The target is a DUF3237 domain-containing protein from Flavobacteriaceae, possibly a single domain of it: MKKYKSTVINFIFLNLFFIQAVPAQKSELEYEFLYEIEATLDSTIVLGKTSLGNRMIHPVTGGSFEGPKIKGEVLPIGADWALSFDSGIKKLDVDIVLKTDDDALIYVTYTGFIYPKEDGSLYFRVVPIFETSSEKYYWLNHTIAVGIGRRIEGGVAYTVYAIK

The starting binder is a nanobody, numbered sequentially along its chain: QVQLQESGGGLVQAGGSLRLSCAASGSLFSPFRMGWYRQAPGKEREFVAGITLFSYARYADSVKGRFTISRDNDTVYLQMNSLKPEDTAVYYCAAAPRGKLRLDGPGAYWGQGTQVTVSS

Modelled complex:
């Protein structure tokens, strides 16, 4: 049975019995820009084909991030312990530490995928998870986020969005 | 390594507009963070606007709503509208070193500057 919206019904007799005629609404993905981040990498450490896949390690040497609520630098610790597969897909497995300009520390772990698309561009998407004891930035602990990545000289960059 | 060249300065009457350009060269890739500072006579150099490679822009409070920073690859622009005499300064293009947040920190790249003069 079709849901019906009526503004007139809501006022004339609704309180006798109810049809709250809120229009059928699509669930829309709502998001907020969180920050842009540059991560600088050292030379790739290639382990080759292991029992789990083709292991490559990209050590993190630094970086910076900036957005409306938060900014700072990437500590020179952590790496991407990536796996590449014969399909041409690379799976990311990253841990890094962010240091805000007011000295809060945020541990960030994320997974994601990199692969070439048919049009020659790069599919590069990540799902970061944040962990901090900072009172000011504690809201990050309960934030679902996604990142859109691209390669840059000497590293990678992401635009990171929070899902609202 | 990164070389910055400003252009577009000049003399303009109050209420007028100017567009500054800054071209980055001497590298195989675009600097991640670029922006503009200015220095009036007898004053310290101050931040005007900054922009990232993904076009996240920020502004000093004194120029919000009047100035717009934009970016096309290795070239950064500053559109300056509703100019005031207090905007008179030498405008410097800046770029942060790889992996650094601050445009004015150690190792930052600076252009030679371009004069902007706003007459009453």
């Amino acid at each position: 049975m079709k849901k019906y919206k009526s503004t007139v019904i809501n006022f004339i007799f609704l309180n006798l019995f109810f049809i709250q005629a809120v229009p059928a609404q699509k669930s829309e993905l709502e998001y907020e820009f969180l920050y842009e981040i540059e991560a600088t990498l050292d030379s790739t450490i290639v382990l080759g084909k292991t029992s789990l896949g083709n292991r490559m390690i990209h050590p993190v040497t630094g970086g910076s991030f900036e957005g409306p609520k938060i900014k700072g630098e990437v500590l020179p610790i952590g790496a991407d312990w990536a796996l590449s597969f014969d399909s041409g897909i690379k799976k990311l497995d990253v841990d890094i530490v962010l240091k805000t300009d007011d000295d809060a520390l945020i541990y960030v772990t994320y997974t994601g995928f990199i692969y070439p698309k048919e049009d020659g561009s790069l599919y590069f998407r990540v799902v970061p998870i944040f962990e901090t004891s900072s009172e000011k930035y504690y809201w990050l602990n309960h934030t679902i986020a996604v990142g859109i990545g691209r390669r840059i000289e000497g590293g990678v960059a992401y635009t990171v969005y929070a899902i609202k | 390594q990164v070389q910055l060249q400003e252009s577009g300065g000049g003399l303009v009457q109050a209420g007028g507009s100017l567009r500054l350009s800054c071209a980055a060269s001497g590298s195989l890739f675009s600097p991640f963070r670029m922006g503009w500072y200015r220095q009036a006579p007898g004053k310290e150099r101050e931040f005007v606007a900054g922009i990232t490679l993904f076009s996240y822009a920020r502004y000093a409070d004194s120029v919000k709503g009047r100035f717009t920073i934009s970016r096309d690859n290795d070239t950064v622009y500053l559109q300056m509208n509703s100019l005031k005499p207090e905007d008179t300064a030498v405008y410097y293009c800046a770029a942060a070193p790889r992996g650094k947040l601050r445009l004015d920190g150690p190792g930052a790249y600076w252009g030679q500057g371009t004069q902007v003069t706003v007459s009453s």

Every structure and every effect on binding described here is a computed prediction, not a measurement.

Q: What do Y56->N and R58->N do in the binder's CDR2?

A: The design ranks far worse, with no reliable placement on the target. Y56 lies against target F33, E66, G67 and P68, while R58 forms a salt bridge with E66. Short, neutral asparagines probably replace neither ring nor charge, though their effects cannot be separated.

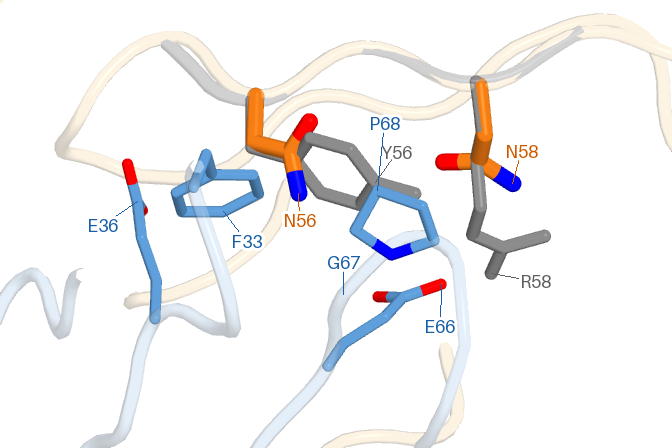
Y56->N and R58->N near target F33, E66 and P68, with old side chains gray, new ones orange and target residues blue. Each close-up shows one of several predicted models, with close polar atoms joined by dashes; the text counts only contacts that most of the models share.

Q: How does F32->L in CDR1 fare alongside Y56->D?

A: It ranks far worse, and the pose becomes uncertain. F32 packs against target E36, I37, E38 and A157. Leucine may cover that patch poorly, and aspartate at 56 would bring negative charge near target E66. Either could be responsible.

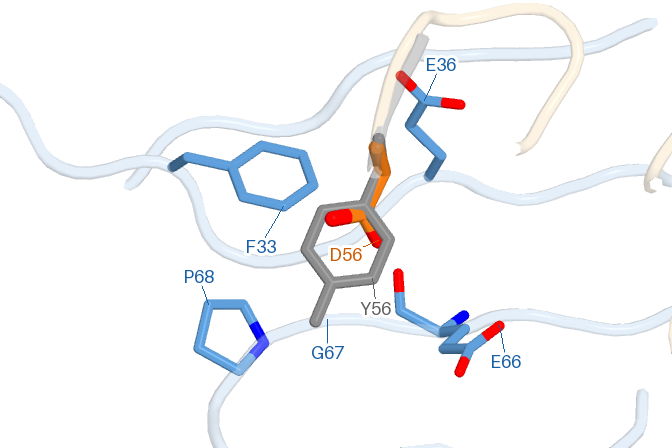
Y56->D near target F33, E36, E66 and P68.

Q: What follows from F54->M in CDR2 with G99->S in CDR3?

A: The pair ranks far worse and finds no dependable pose. F54 contacts target E36, R150, A157, Y158 and T159, and G99's backbone hydrogen-bonds to E38. Methionine lacks the flat ring, while serine may restrict a backbone that needs glycine's freedom.

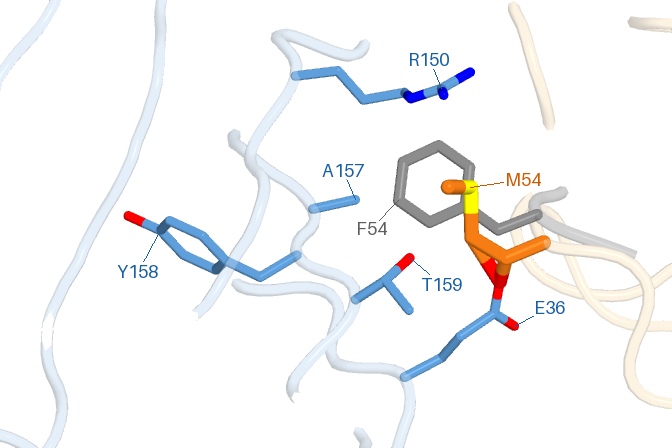
F54->M beside target E36, R150 and A157 to T159.

Q: What does F32->L do alone?

A: Again the design ranks far worse, without a clear pose, so this substitution suffices for a large loss. Leucine is still hydrophobic, which suggests that the patch around target I37 and A157 needs the ring's size or shape.

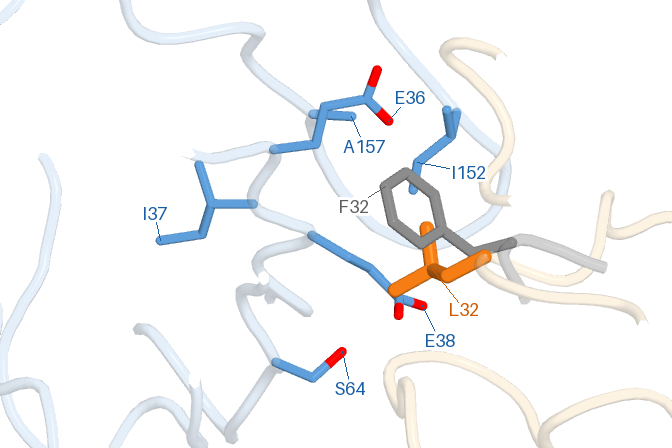
F32->L among target E36, I37, E38 and A157.

Q: And F32->T?

A: Threonine also ranks far worse, leaving the binder's position unresolved. It is smaller and more polar than leucine, and the two results together point to a need for broad aromatic packing here.

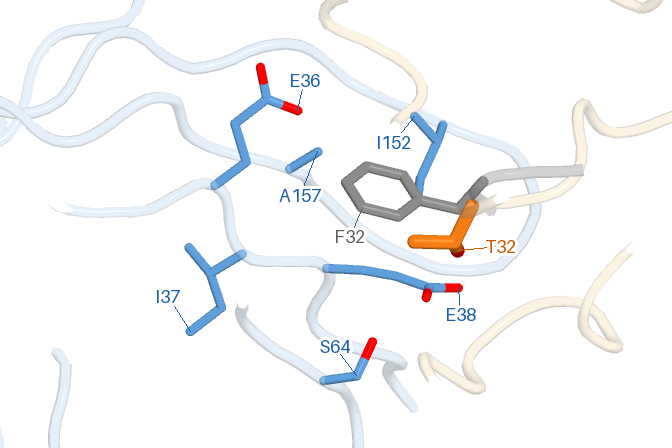
F32->T among target E36, I37, E38 and A157.

Q: What is the effect of K100->N in CDR3?

A: This trial ranks better and becomes the running best, so N100 is carried forward. Lysine and asparagine both only graze target E38 and S64, and the contacts do not explain the gain.

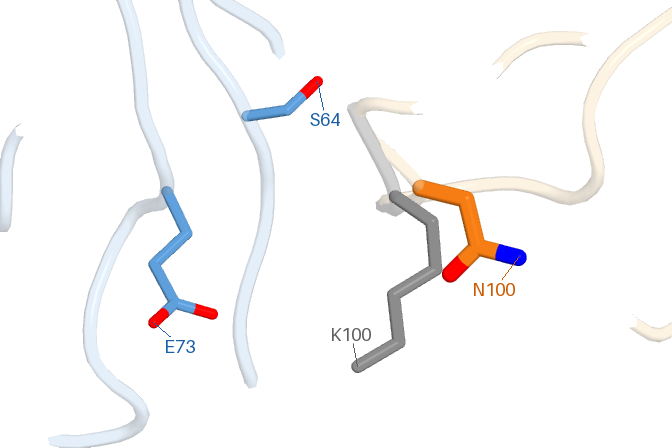
K100->N near target S64 and E73.

Q: How does F29->V in CDR1 compare with the running best?

A: It ranks far worse, with no trustworthy pose. In the running best, F29 rests on target R151, I152 and E153. Valine is probably too short to span that stretch.

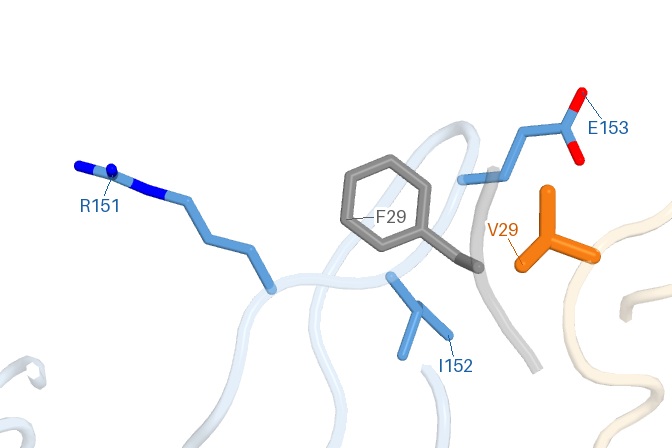
F29->V beside target R151, I152 and E153.

Q: What happens with S27->F and S30->G in CDR1?

A: Together they rank far worse, and no clear binding mode emerges. S27 only brushes target E153, while S30 hydrogen-bonds to R150. A bulky ring might crowd the loop, or glycine might loosen it; the trial cannot tell which matters.

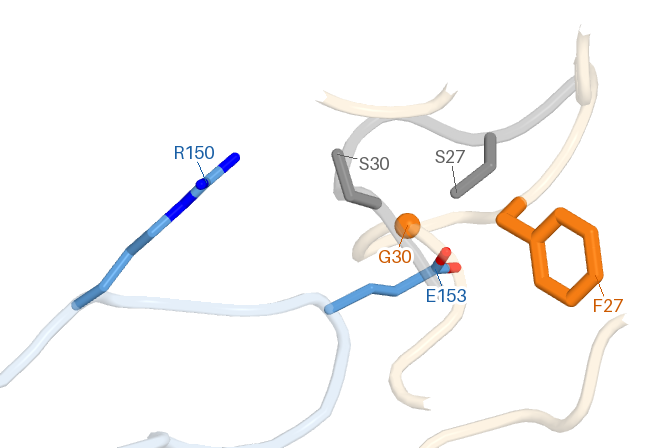
S27->F and S30->G near target R150 and E153.

Q: Where do F54->S and S55->G leave the design?

A: It ranks far worse and lacks a settled pose. Both CDR2 residues make backbone hydrogen bonds to target E36. Those remain chemically possible, but losing the ring's packing from target A157 to T159, or adding flexibility, could dislodge the loop.

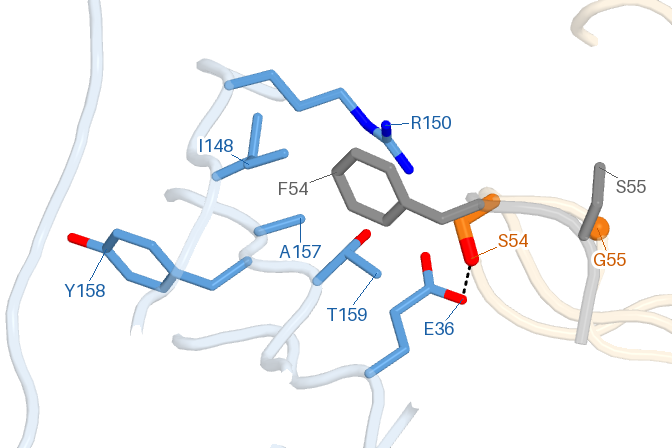
F54->S and S55->G near target E36, R150 and Y158.

Q: What about T52->R with S55->N in CDR2?

A: This combination ranks far worse and cannot be placed reliably. T52 and the backbone of S55 both hydrogen-bond to target E36. Arginine complements that glutamate's charge, but larger side chains at either position may not fit around it.

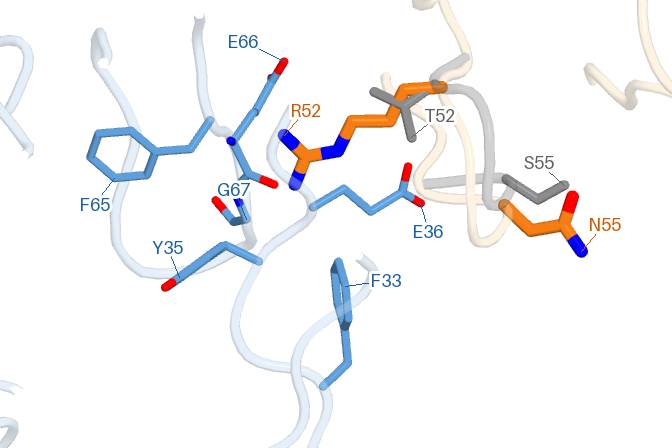
T52->R and S55->N near target Y35, E36 and E66.

Q: What does Y56->F change?

A: The variant ranks far worse, its pose left in doubt. Y56 packs on target F33 and E66 to P68, and makes a backbone hydrogen bond to E36. Phenylalanine could in principle do both, so these contacts do not explain why the hydroxyl seems to matter.

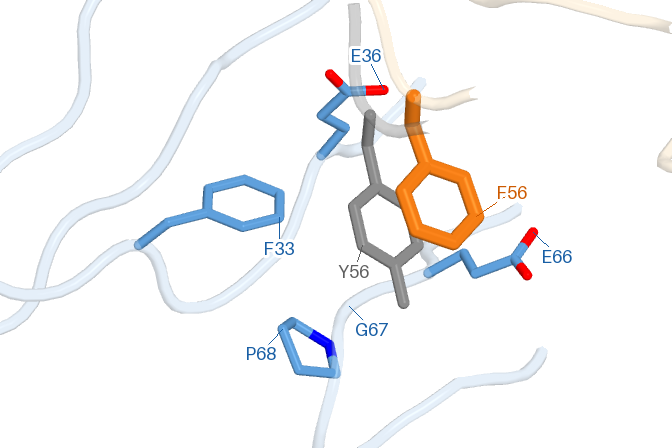
Y56->F beside target F33, E36, E66 and P68.

Q: How do F29->K and R33->N fare in CDR1?

A: They rank far worse, with no convincing pose. Lysine removes the ring lying along target R151 to E153. Asparagine gives up R33's salt bridge to target E66 and may not reach its hydrogen-bond partner, S64. Either loss could account for the drop.

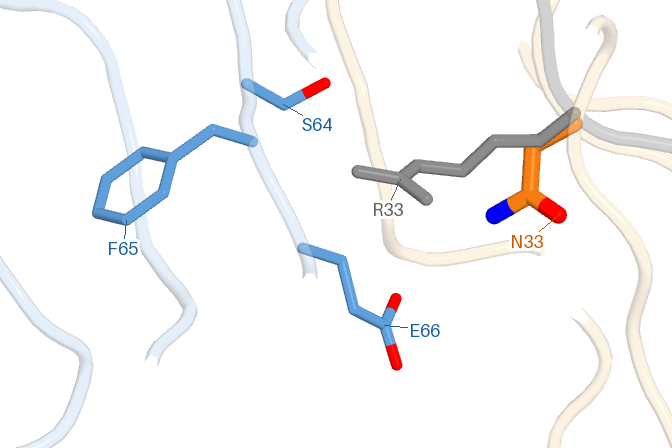
R33->N near target S64, F65 and E66.

Q: What comes of T52->Y with R98->N in CDR3?

A: The result ranks far worse, and the docking is uncertain. Tyrosine may crowd target E36, where T52 hydrogen-bonds. R98 packs on target T40 and I152 and hydrogen-bonds to the E153 backbone, a span probably beyond asparagine. Neither substitution is isolated.

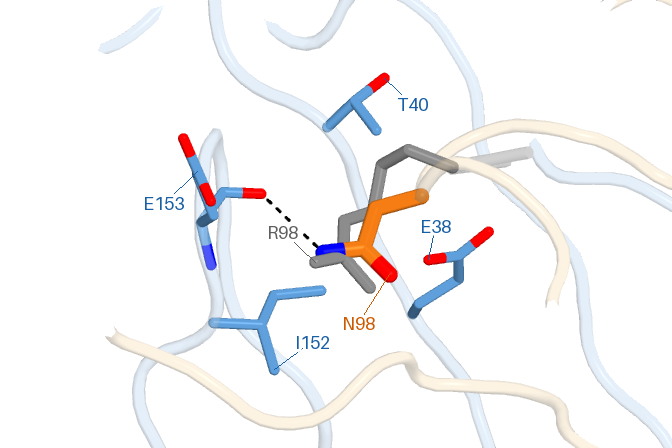
R98->N near target E38, T40, I152 and E153.

Q: What do F29->W and S30->A do?

A: The design ranks better, and both substitutions join N100 in the running best. W29 keeps the packing on target R151, I152 and E153 and adds a backbone hydrogen bond to E153, which binder R98 now also packs against. A30 loses serine's hydrogen bond to target R150, making only light contact there and at I152. The larger ring plausibly helps, but the credit belongs to the pair.

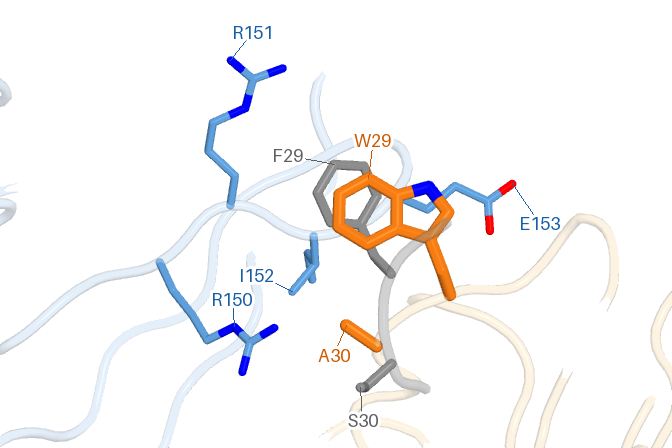
F29->W and S30->A along target R150 to E153.

Q: How does F54->M fare on its own?

A: It ranks far worse. M54 keeps its backbone hydrogen bond to target E36 and its packing on E36 and R150, but loses A157, Y158 and T159. Binder L53 and S55 lose their backbone hydrogen bonds to target E36, and framework N73 its bond to R150. Binder L101 gains packing on target E66, evidently too little to compensate. The ring appears to brace the surrounding loop.

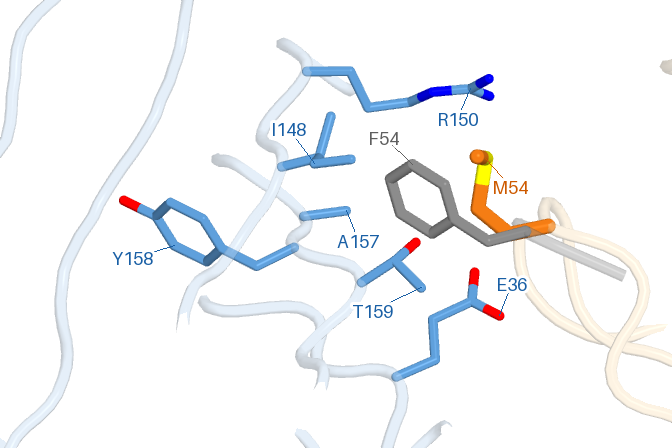
F54->M beside target E36, R150 and A157 to T159.

Q: What is the outcome of S55->R with R58->F?

A: The pair ranks far worse, without a well-defined pose. Phenylalanine relieves R58's closeness to the like-charged target K71 but forfeits the salt bridge to E66. Arginine at 55 may also disturb the backbone hydrogen bond to target E36.

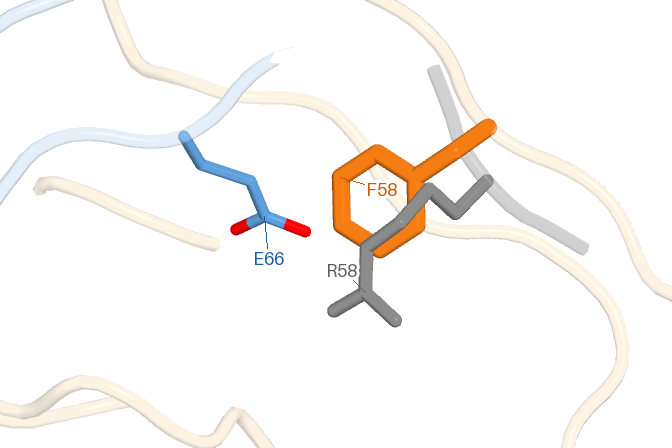
R58->F beside target E66.

Q: What does L28->D do in CDR1?

A: This ranks far worse. L28 makes a backbone hydrogen bond to target E153, whereas D28 holds no lasting contact. Binder W29 also loses its packing on target R151, and L53 its backbone bond to E36. Aspartate may be repelled by target E153 or may reshape the loop.

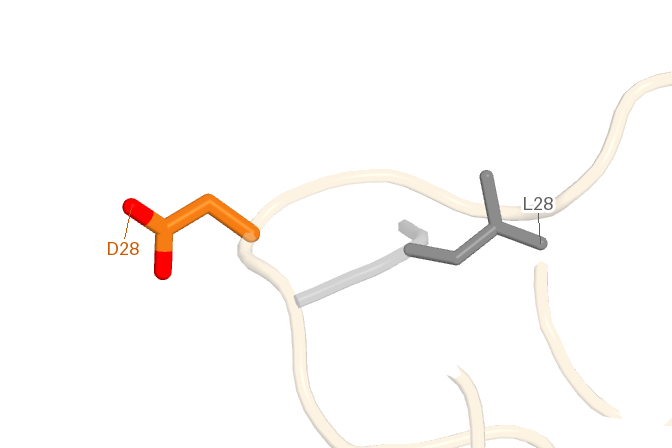
L28->D, with no target residue close enough to be drawn.

Q: And L53->R in CDR2 together with R58->F?

A: These rank far worse, and no credible pose is found. L53 packs on target R150 and bonds to E36 through its backbone, so arginine would set two positive charges together. The salt bridge from binder R58 to target E66 is also removed, leaving the cause ambiguous.

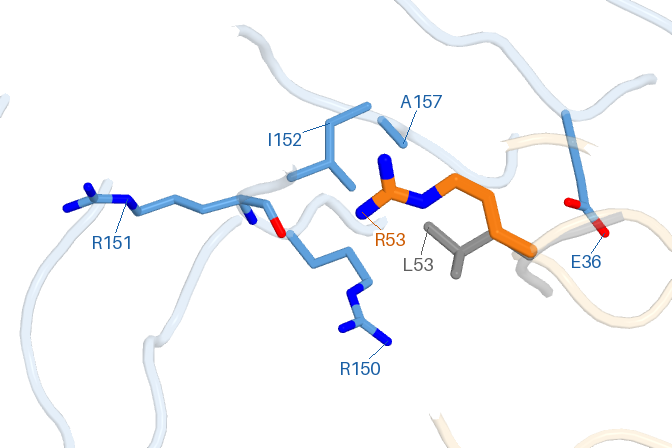
L53->R near target E36, R150 and I152.

The best design overall comes from trial 14 and carries F29->W, S30->A and K100->N. It ranks far better than the start, with moderate confidence in its predicted interface: QVQLQESGGGLVQAGGSLRLSCAASGSLWAPFRMGWYRQAPGKEREFVAGITLFSYARYADSVKGRFTISRDNDTVYLQMNSLKPEDTAVYYCAAAPRGNLRLDGPGAYWGQGTQVTVSS

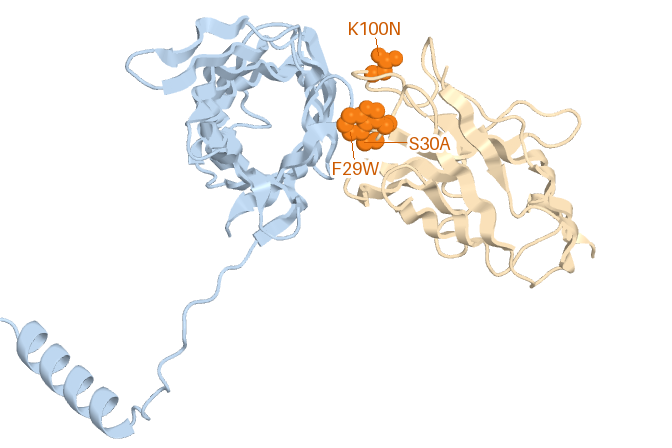
The final complex, target pale blue and binder pale orange, with side chains that differ from the start as orange spheres.

For this target, the predictions favor aromatic side chains at four binder positions: tryptophan at 29 along target R151 to E153, phenylalanine at 32 over E36 to E38 and A157, phenylalanine at 54 against R150 and A157 to T159, and tyrosine at 56 against F33 and E66 to P68. They also favor leucine at 28, alanine at 30 when paired with W29, and asparagine over lysine at 100.

Target E36 gathers hydrogen bonds from binder T52 and the backbone of residues 53 to 56. Binder R33 and R58 pair with target E66, R98 reaches the E153 backbone, and G99 bonds to E38. These seem worth keeping, although T52, L53, S55, G99 and the arginines are changed only in pairs.

The predictions disfavor replacing the rings with non-aromatic side chains, removing the hydroxyl at 56 and placing aspartate at 28. Less certainly, they argue against added bulk around target E36 and against losing positive charge opposite E66.